A tyrosine on one helix of the target, a DUF3310 domain-containing protein, lay at the centre of the site, surrounded by side chains from an 89-residue minibinder. All structures and binding outcomes described here were predicted computationally, and none was measured experimentally.

Target sequence: MDKPDKPTDPKHYNQLKIQPRDYITKNKLDYNEGNVIKYVSRWRSKNGLEDLYKAKNYLDYLIAEEEAKKPKK

Starting binder: MYSKEMQNLIDKFRDYLKNGSPSYEELAKMMLNVDGIEDDDVDFTFEMLVNHFVKILKKKGFSEKRIRKGLKKVFKVYKKLRAELLAAQ

Co-folded model of the target and the binder:
């Protein structure tokens, strides 16, 4: 059984008052949206700059999806 | 508006729902190559995947229940494969 005291759960630690997992799942965010939130929430406690680039990548997917819906002027 | 690996996974998962192939194991192996599915996020990665697949496949006539049920089977195999890969490192 996974418990809050495992190393794989440090993002619940004193650094974050609201867990990203709860926000993502309760709001039914999709894969791109959820990964933006995930990587921006944990980068200081896990992979640093690499996670920021991953968050940027997923944000770019969201922007591209919305840009594709707009007619060119 | 997602990676090539995610696009291929969704396409093959759709084929699984229609035709019964590829297998759960094949789909789980493909899942290992998808960016953003990571071992320390397993608890909510599944829900993000369901929401994403529903967004894309509901338009093609697949119910959320069928998508969730199939994806749950694939994800169970994925977790086993991921654990084996990590143990080998």
């Amino acid at each position: 059984m996974d418990k809050p005291d495992k190393p794989t759960d440090p993002k619940h630690y004193n650094q974050l008052k609201i867990q990203p997992r709860d926000y993502i799942t309760k709001n039914k965010l999709d894969y791109n949206e959820g990964n933006v939130i995930k990587y921006v929430s944990r980068w200081r406690s896990k992979n640093g700059l690499e996670d920021l680039y991953k968050a940027k990548n997923y944000l770019d997917y969201l922007i591209a999806e919305e840009e594709a819906k707009k007619p060119k002027k | 508006m997602y990676s090539k690996e995610m696009q291929n996974l969704i396409d093959k998962f759709r084929d699984y729902l229609k035709n019964g192939s590829p297998s759960y194991e094949e789909l789980a192996k493909m899942m290992l190559n998808v960016d953003g599915i990571e071992d320390d996020d397993v608890d909510f990665t599944f829900e993000m995947l369901v929401n994403h697949f529903v967004k894309i496949l509901k338009k093609k006539g697949f119910s959320e229940k069928r998508i969730r049920k199939g994806l749950k089977k694939v994800f169970k195999v994925y977790k086993k494969l991921r654990a084996e890969l990590l143990a080998a490192q």

That tyrosine, Tyr31, touched binder residues Met6, Ile37, Met48, Leu49 and His52. The binder's third helix also covered target Ile24, while an acidic binder loop faced target Lys38, Arg42 and Lys46. Each round made one substitution in the running best, initially the starting binder.

In round 1, p.Met48Lys underperformed in silico and was dropped. The methionine, in the third helix, had rested against target Ile24, Tyr31 and Gly34. The lysine variant could not be placed reliably, but burying a charge on this largely nonpolar patch was probably costly.

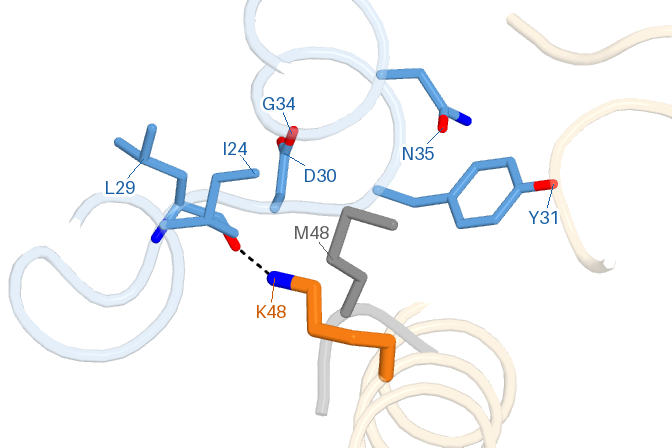
The p.Met48Lys substitution, with the old side chain in gray, the new one in orange and target residues including Ile24, Tyr31 and Gly34 in blue. These views use one predicted model apiece and draw its polar contacts as dashes; the description keeps to bonds found in a majority of the models.

Round 2 tested p.Phe44Leu, which was predicted to bind more tightly and became the running best. Both side chains reached from the third helix to target Arg21, Ile24 and Lys38, so the smaller leucine may simply have fitted that surface better. Nearby, binder Asp41 gained contact with target Tyr13 and lost its salt bridge to target Lys38.

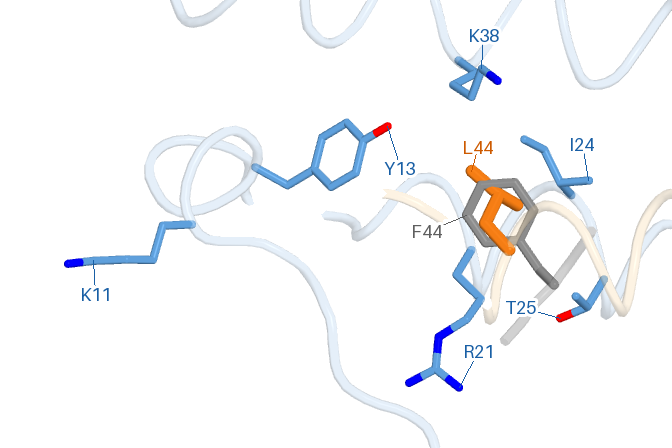
The p.Phe44Leu substitution beside target Arg21, Ile24 and Lys38.

With p.His52Ser in round 3, predicted binding was improved, and the serine was carried forward. Histidine had leaned on target Tyr31 from the third helix, whereas serine hydrogen-bonded to that residue's backbone. Binder Gly36 also gained a backbone hydrogen bond to Tyr31, and binder Asn51 met target Leu29, suggesting that a short polar side chain let the helix settle closer.

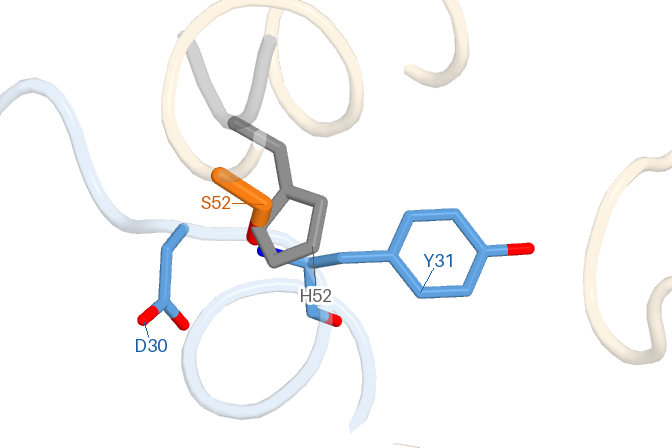
The p.His52Ser substitution beside target Asp30 and Tyr31.

Round 4 introduced p.Ser52Ala, which was expected to reduce affinity, so serine stayed. Alanine only grazed target Asp30 and Tyr31. The serine's hydrogen bond and both accompanying gains disappeared, although new contacts formed elsewhere. Since alanine is serine without its hydroxyl, the comparison suggested that this group mattered beyond small size alone.

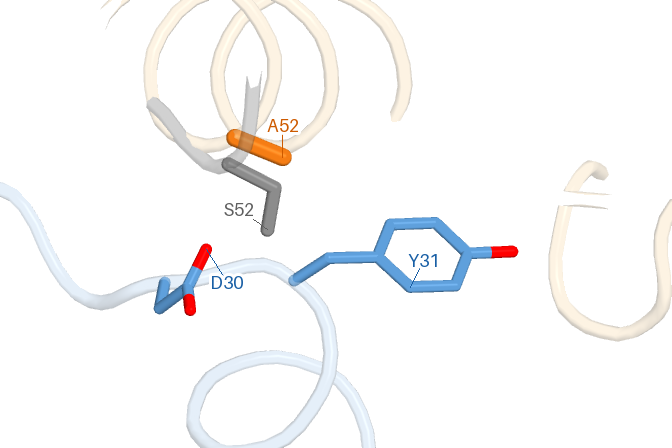
The p.Ser52Ala substitution beside target Asp30 and Tyr31.

In round 5, p.Asp41Leu was predicted to bind far more weakly and was discarded. The loop aspartate had formed a hydrogen bond with target Tyr13 and a salt bridge with target Arg42. A leucine side chain could supply neither, a plausible cause, though the variant had no dependable binding geometry to inspect.

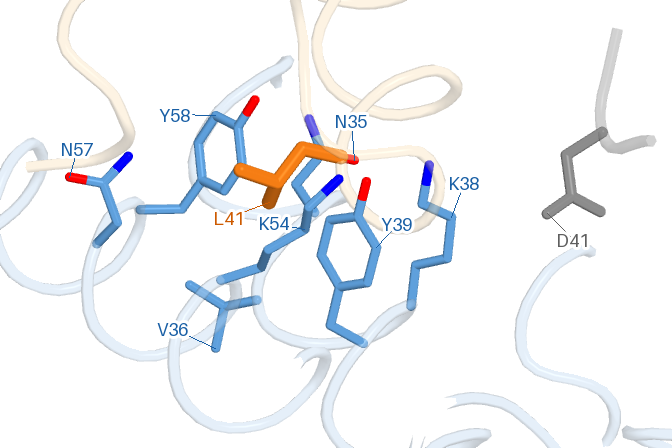
The p.Asp41Leu variant laid onto the earlier design's pose, with target residues including Lys38, Tyr39 and Lys54.

Round 6 brought p.Met6Tyr, which underperformed in silico and was set aside. Either residue touched target Tyr31 from the first helix, but backbone hydrogen bonds from binder Met1 to target Glu65 and from binder Gly36 to target Tyr31 were lost. The rigid ring may have displaced its neighbours.

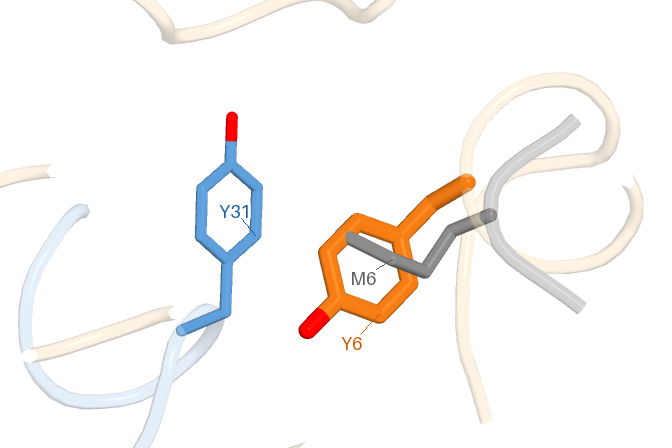
The p.Met6Tyr substitution beside target Tyr31.

In round 7, p.Asp35Ile was expected to enhance affinity and joined the running best. The aspartate, in the second helix, had made a salt bridge to target Lys54 and hydrogen bonds to target Tyr31 and Tyr58, yet isoleucine found no lasting partner. Binder Gly36 and Ile37 lost backbone hydrogen bonds, while binder Val34 gained one to Tyr31. Binder Asp39 and Asp41 formed salt bridges with target Lys38 and Arg21, respectively. The benefit therefore seemed indirect, perhaps arising from a rearranged acidic loop.

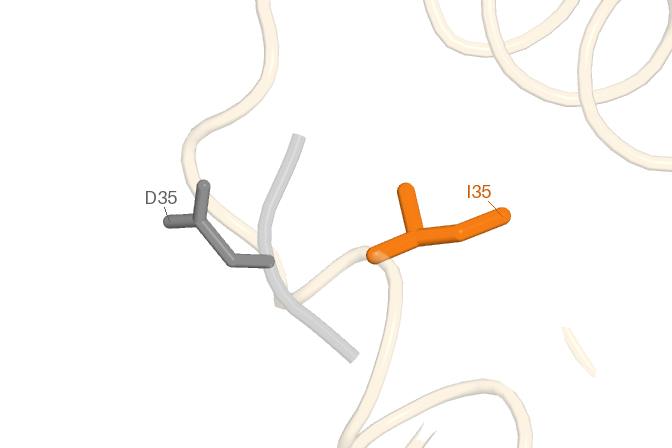
The p.Asp35Ile substitution, with the old binder laid onto the new pose and no target residue near enough to draw.

Predicted binding was essentially unchanged by p.Met48Gln in round 8, and methionine remained. Glutamine still lay against target Ile24, Tyr31 and Gly34 and added hydrogen bonds to target Asn35 and the Tyr31 backbone, while binder Leu49 lost touch with Tyr31. Considered alongside lysine, this suggested that the position tolerated neutral polarity better than positive charge.

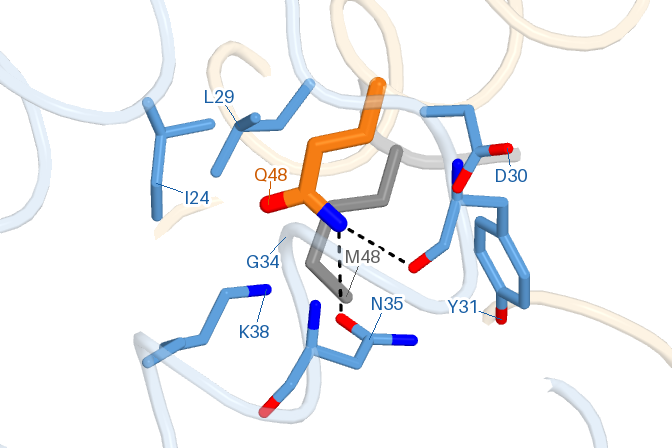
The p.Met48Gln substitution among target Ile24, Tyr31, Gly34 and Asn35.

Round 9 tried p.Lys55Arg, which performed about as well in silico and was not adopted. Arginine preserved the salt bridge from the third helix to target Asp30 and added another to target Glu65. Exposed ion pairs often contribute little because water competes for both partners, which may have applied here.

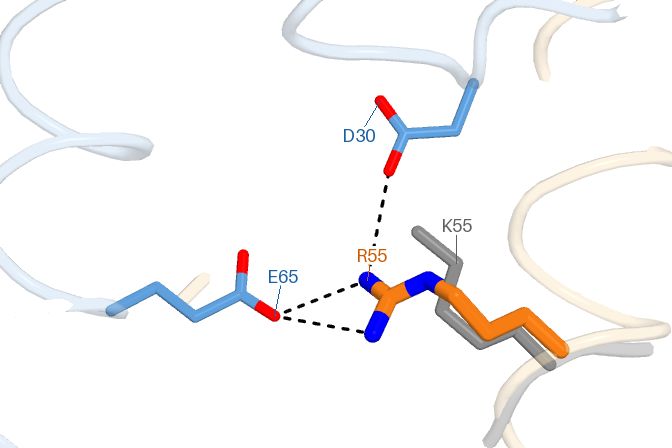
The p.Lys55Arg substitution beside target Asp30 and Glu65.

In round 10, p.Val34Ser left predicted affinity about level, so valine was retained. From the second helix, valine had both touched target Tyr31 and hydrogen-bonded to it through the binder backbone. Serine scarcely reached the tyrosine, but binder Tyr2 moved against it, possibly compensating.

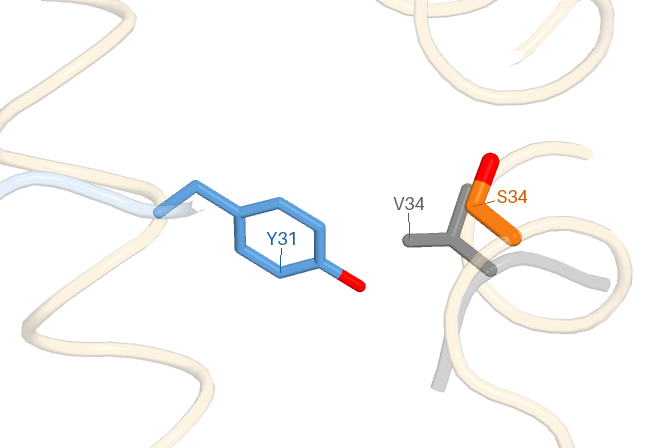
The p.Val34Ser substitution beside target Tyr31.

Round 11 tested the reversion p.Leu44Phe, and predicted binding was sharply reduced, leaving leucine in place. Phenylalanine touched target Pro20 and Lys38 as well as leucine's partners, Arg21 and Ile24. Further contacts appeared elsewhere, but binder Val34 lost its hydrogen bond to target Tyr31. As in round 2, the ring seemed to fit less well, however much surface it reached.

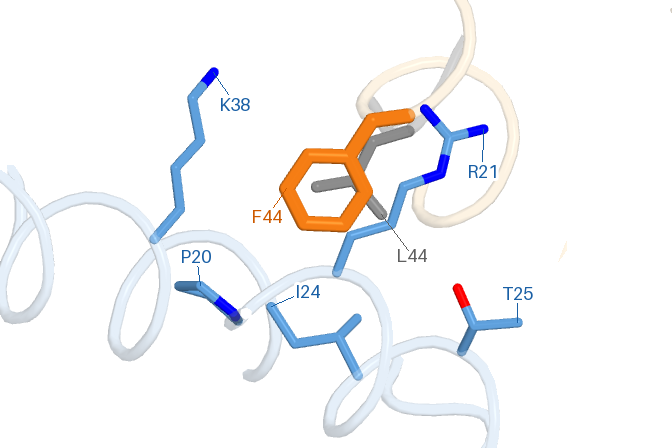
The p.Leu44Phe substitution among target Pro20, Arg21, Ile24 and Lys38.

With p.Ser3Tyr in round 12, no clear change in affinity was expected, and the running best stood. Both residues met target Tyr61 from the binder's amino-terminal loop. The larger side chain found no additional partner, and binder Leu49 lost contact with target Tyr31.

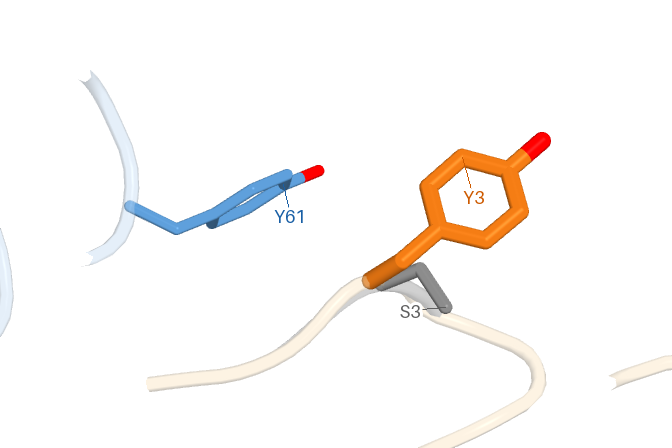
The p.Ser3Tyr substitution beside target Tyr61.

In round 13, p.Leu49Tyr underperformed greatly in silico and was rejected. This third-helix position still touched target Tyr31, as binder Tyr2 now did too. However, binder Val34 lost both its packing and its hydrogen bond there, and binder Thr45 lost a hydrogen bond to target Lys38. As at binder position 6, an aromatic replacement may have crowded the residues around Tyr31.

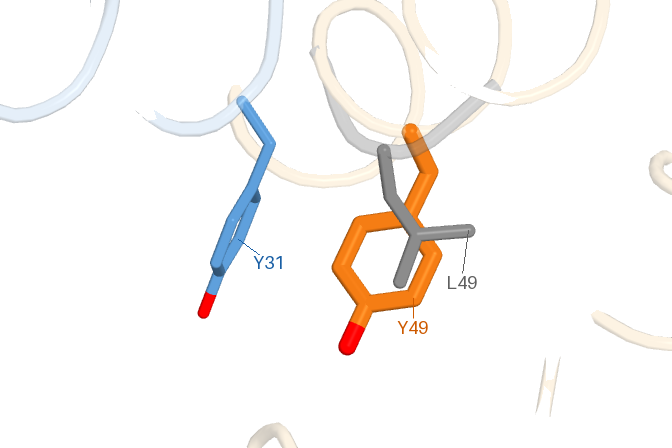
The p.Leu49Tyr substitution beside target Tyr31.

Round 14 introduced p.Met1Leu, which was predicted to bind about as tightly and was not kept. Leucine gave up contact with target Tyr61 but stayed against target Ala64 and Glu65. The backbone hydrogen bonds to target Asn32 and Glu65 also survived, which probably helped explain the tolerance.

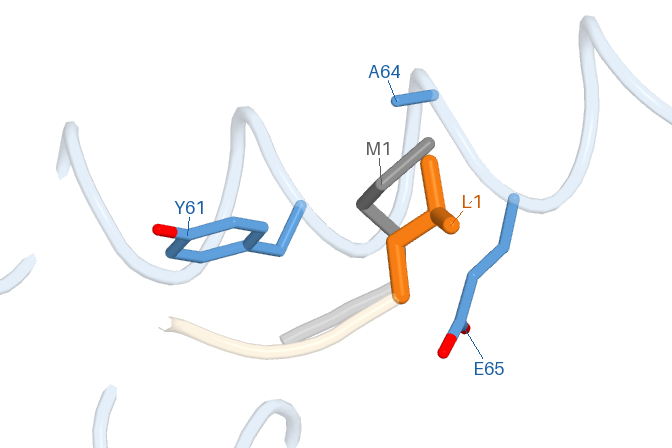
The p.Met1Leu substitution beside target Tyr61, Ala64 and Glu65.

In round 15, p.Leu44Asp was expected to reduce affinity substantially, and leucine stayed. Aspartate formed a salt bridge with target Arg21 but no longer covered target Ile24. Binder Asp40 and Asp41 also lost their respective salt bridges to target Arg42 and Arg21. The new charge apparently sacrificed a hydrophobic contact while competing with the acidic loop.

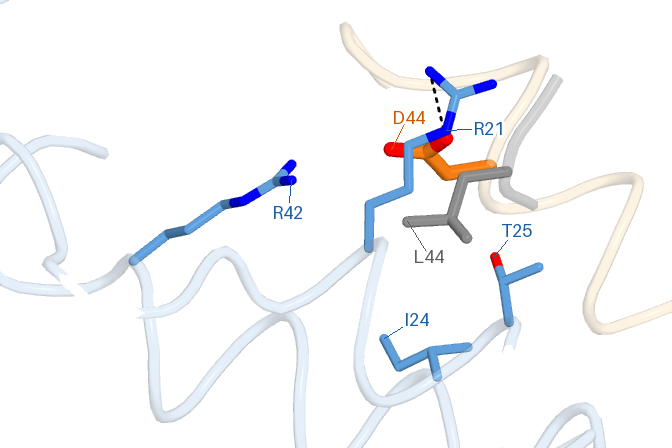
The p.Leu44Asp substitution among target Arg21, Ile24, Thr25 and Arg42.

Round 16 brought p.Asn51Phe, which roughly matched the running best in silico without replacing it. Asparagine, in the third helix, had hydrogen-bonded to the backbone of target Lys28 and Leu29. Phenylalanine instead lay against those residues and target Thr25, seemingly an even exchange of polar bonds for nonpolar contact.

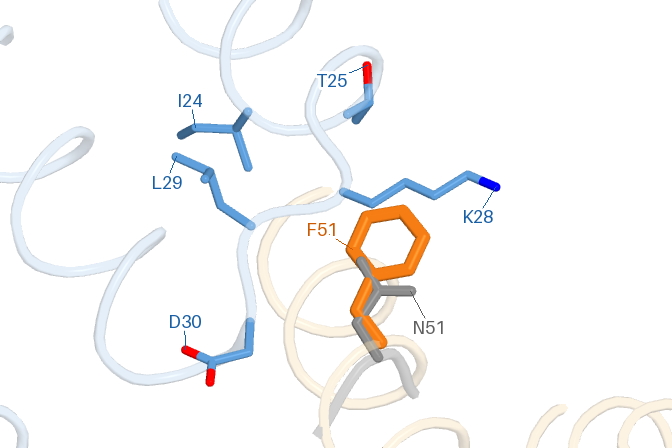
The p.Asn51Phe substitution beside target Thr25, Lys28 and Leu29.

In round 17, p.Asp41Met left predicted binding about the same, and aspartate was retained. A salt bridge to target Arg21 gave way to packing against target Lys38, so charge was evidently dispensable at this loop position here. The contrast with leucine in round 5 could have reflected methionine's flexibility or the loop's altered contacts after round 7.

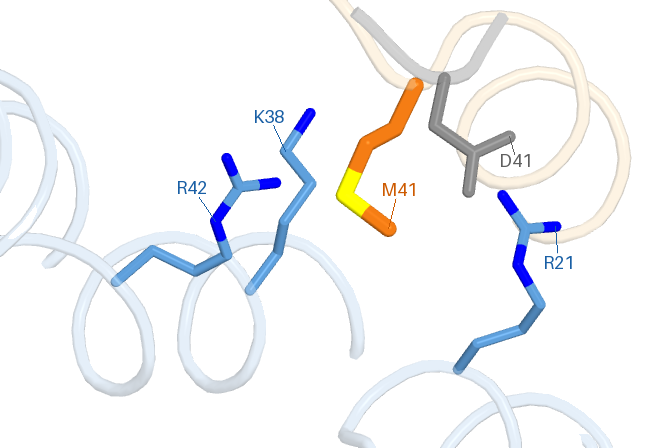
The p.Asp41Met substitution beside target Arg21, Lys38 and Arg42.

The best design overall was p.Asp35Ile+p.Phe44Leu+p.His52Ser. It far outperformed the starting binder in silico, and its interface was modelled with confidence.

Final binder: MYSKEMQNLIDKFRDYLKNGSPSYEELAKMMLNVIGIEDDDVDLTFEMLVNSFVKILKKKGFSEKRIRKGLKKVFKVYKKLRAELLAAQ

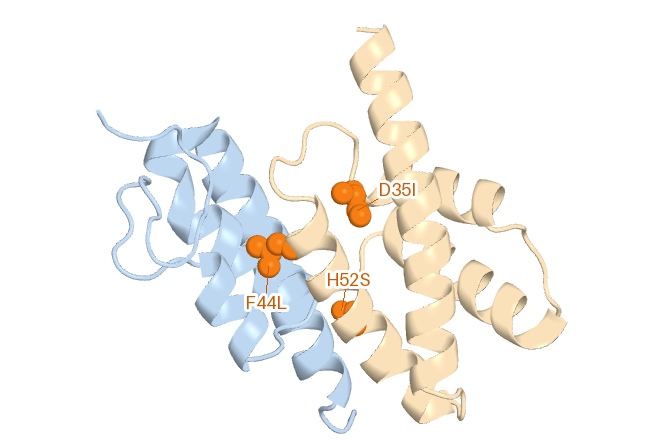
The whole final complex, with the target in pale blue, the binder in pale orange and side chains differing from the start as orange spheres.

Against this target, the predictions favored a binder whose third helix lay across target Ile24 and Tyr31. That helix did best with a medium-sized aliphatic residue at position 44, an uncharged methionine or glutamine at 48, leucine at 49 and a small hydrogen-bonding serine at 52. Elsewhere in the binder, methionine was preferred to tyrosine at 6 and isoleucine to aspartate at 35, beside an acidic loop facing target Arg21, Lys38, Arg42 and Lys46. Binder positions 1, 3, 34, 51 and 55 accepted the alternatives tried without predicted gain. The choices to avoid, according to the predictions, were aromatic rings at binder positions 6, 44 and 49, aspartate at 44, lysine at 48, removal of the hydroxyl at 52 and, at least in the earlier loop arrangement, leucine at 41.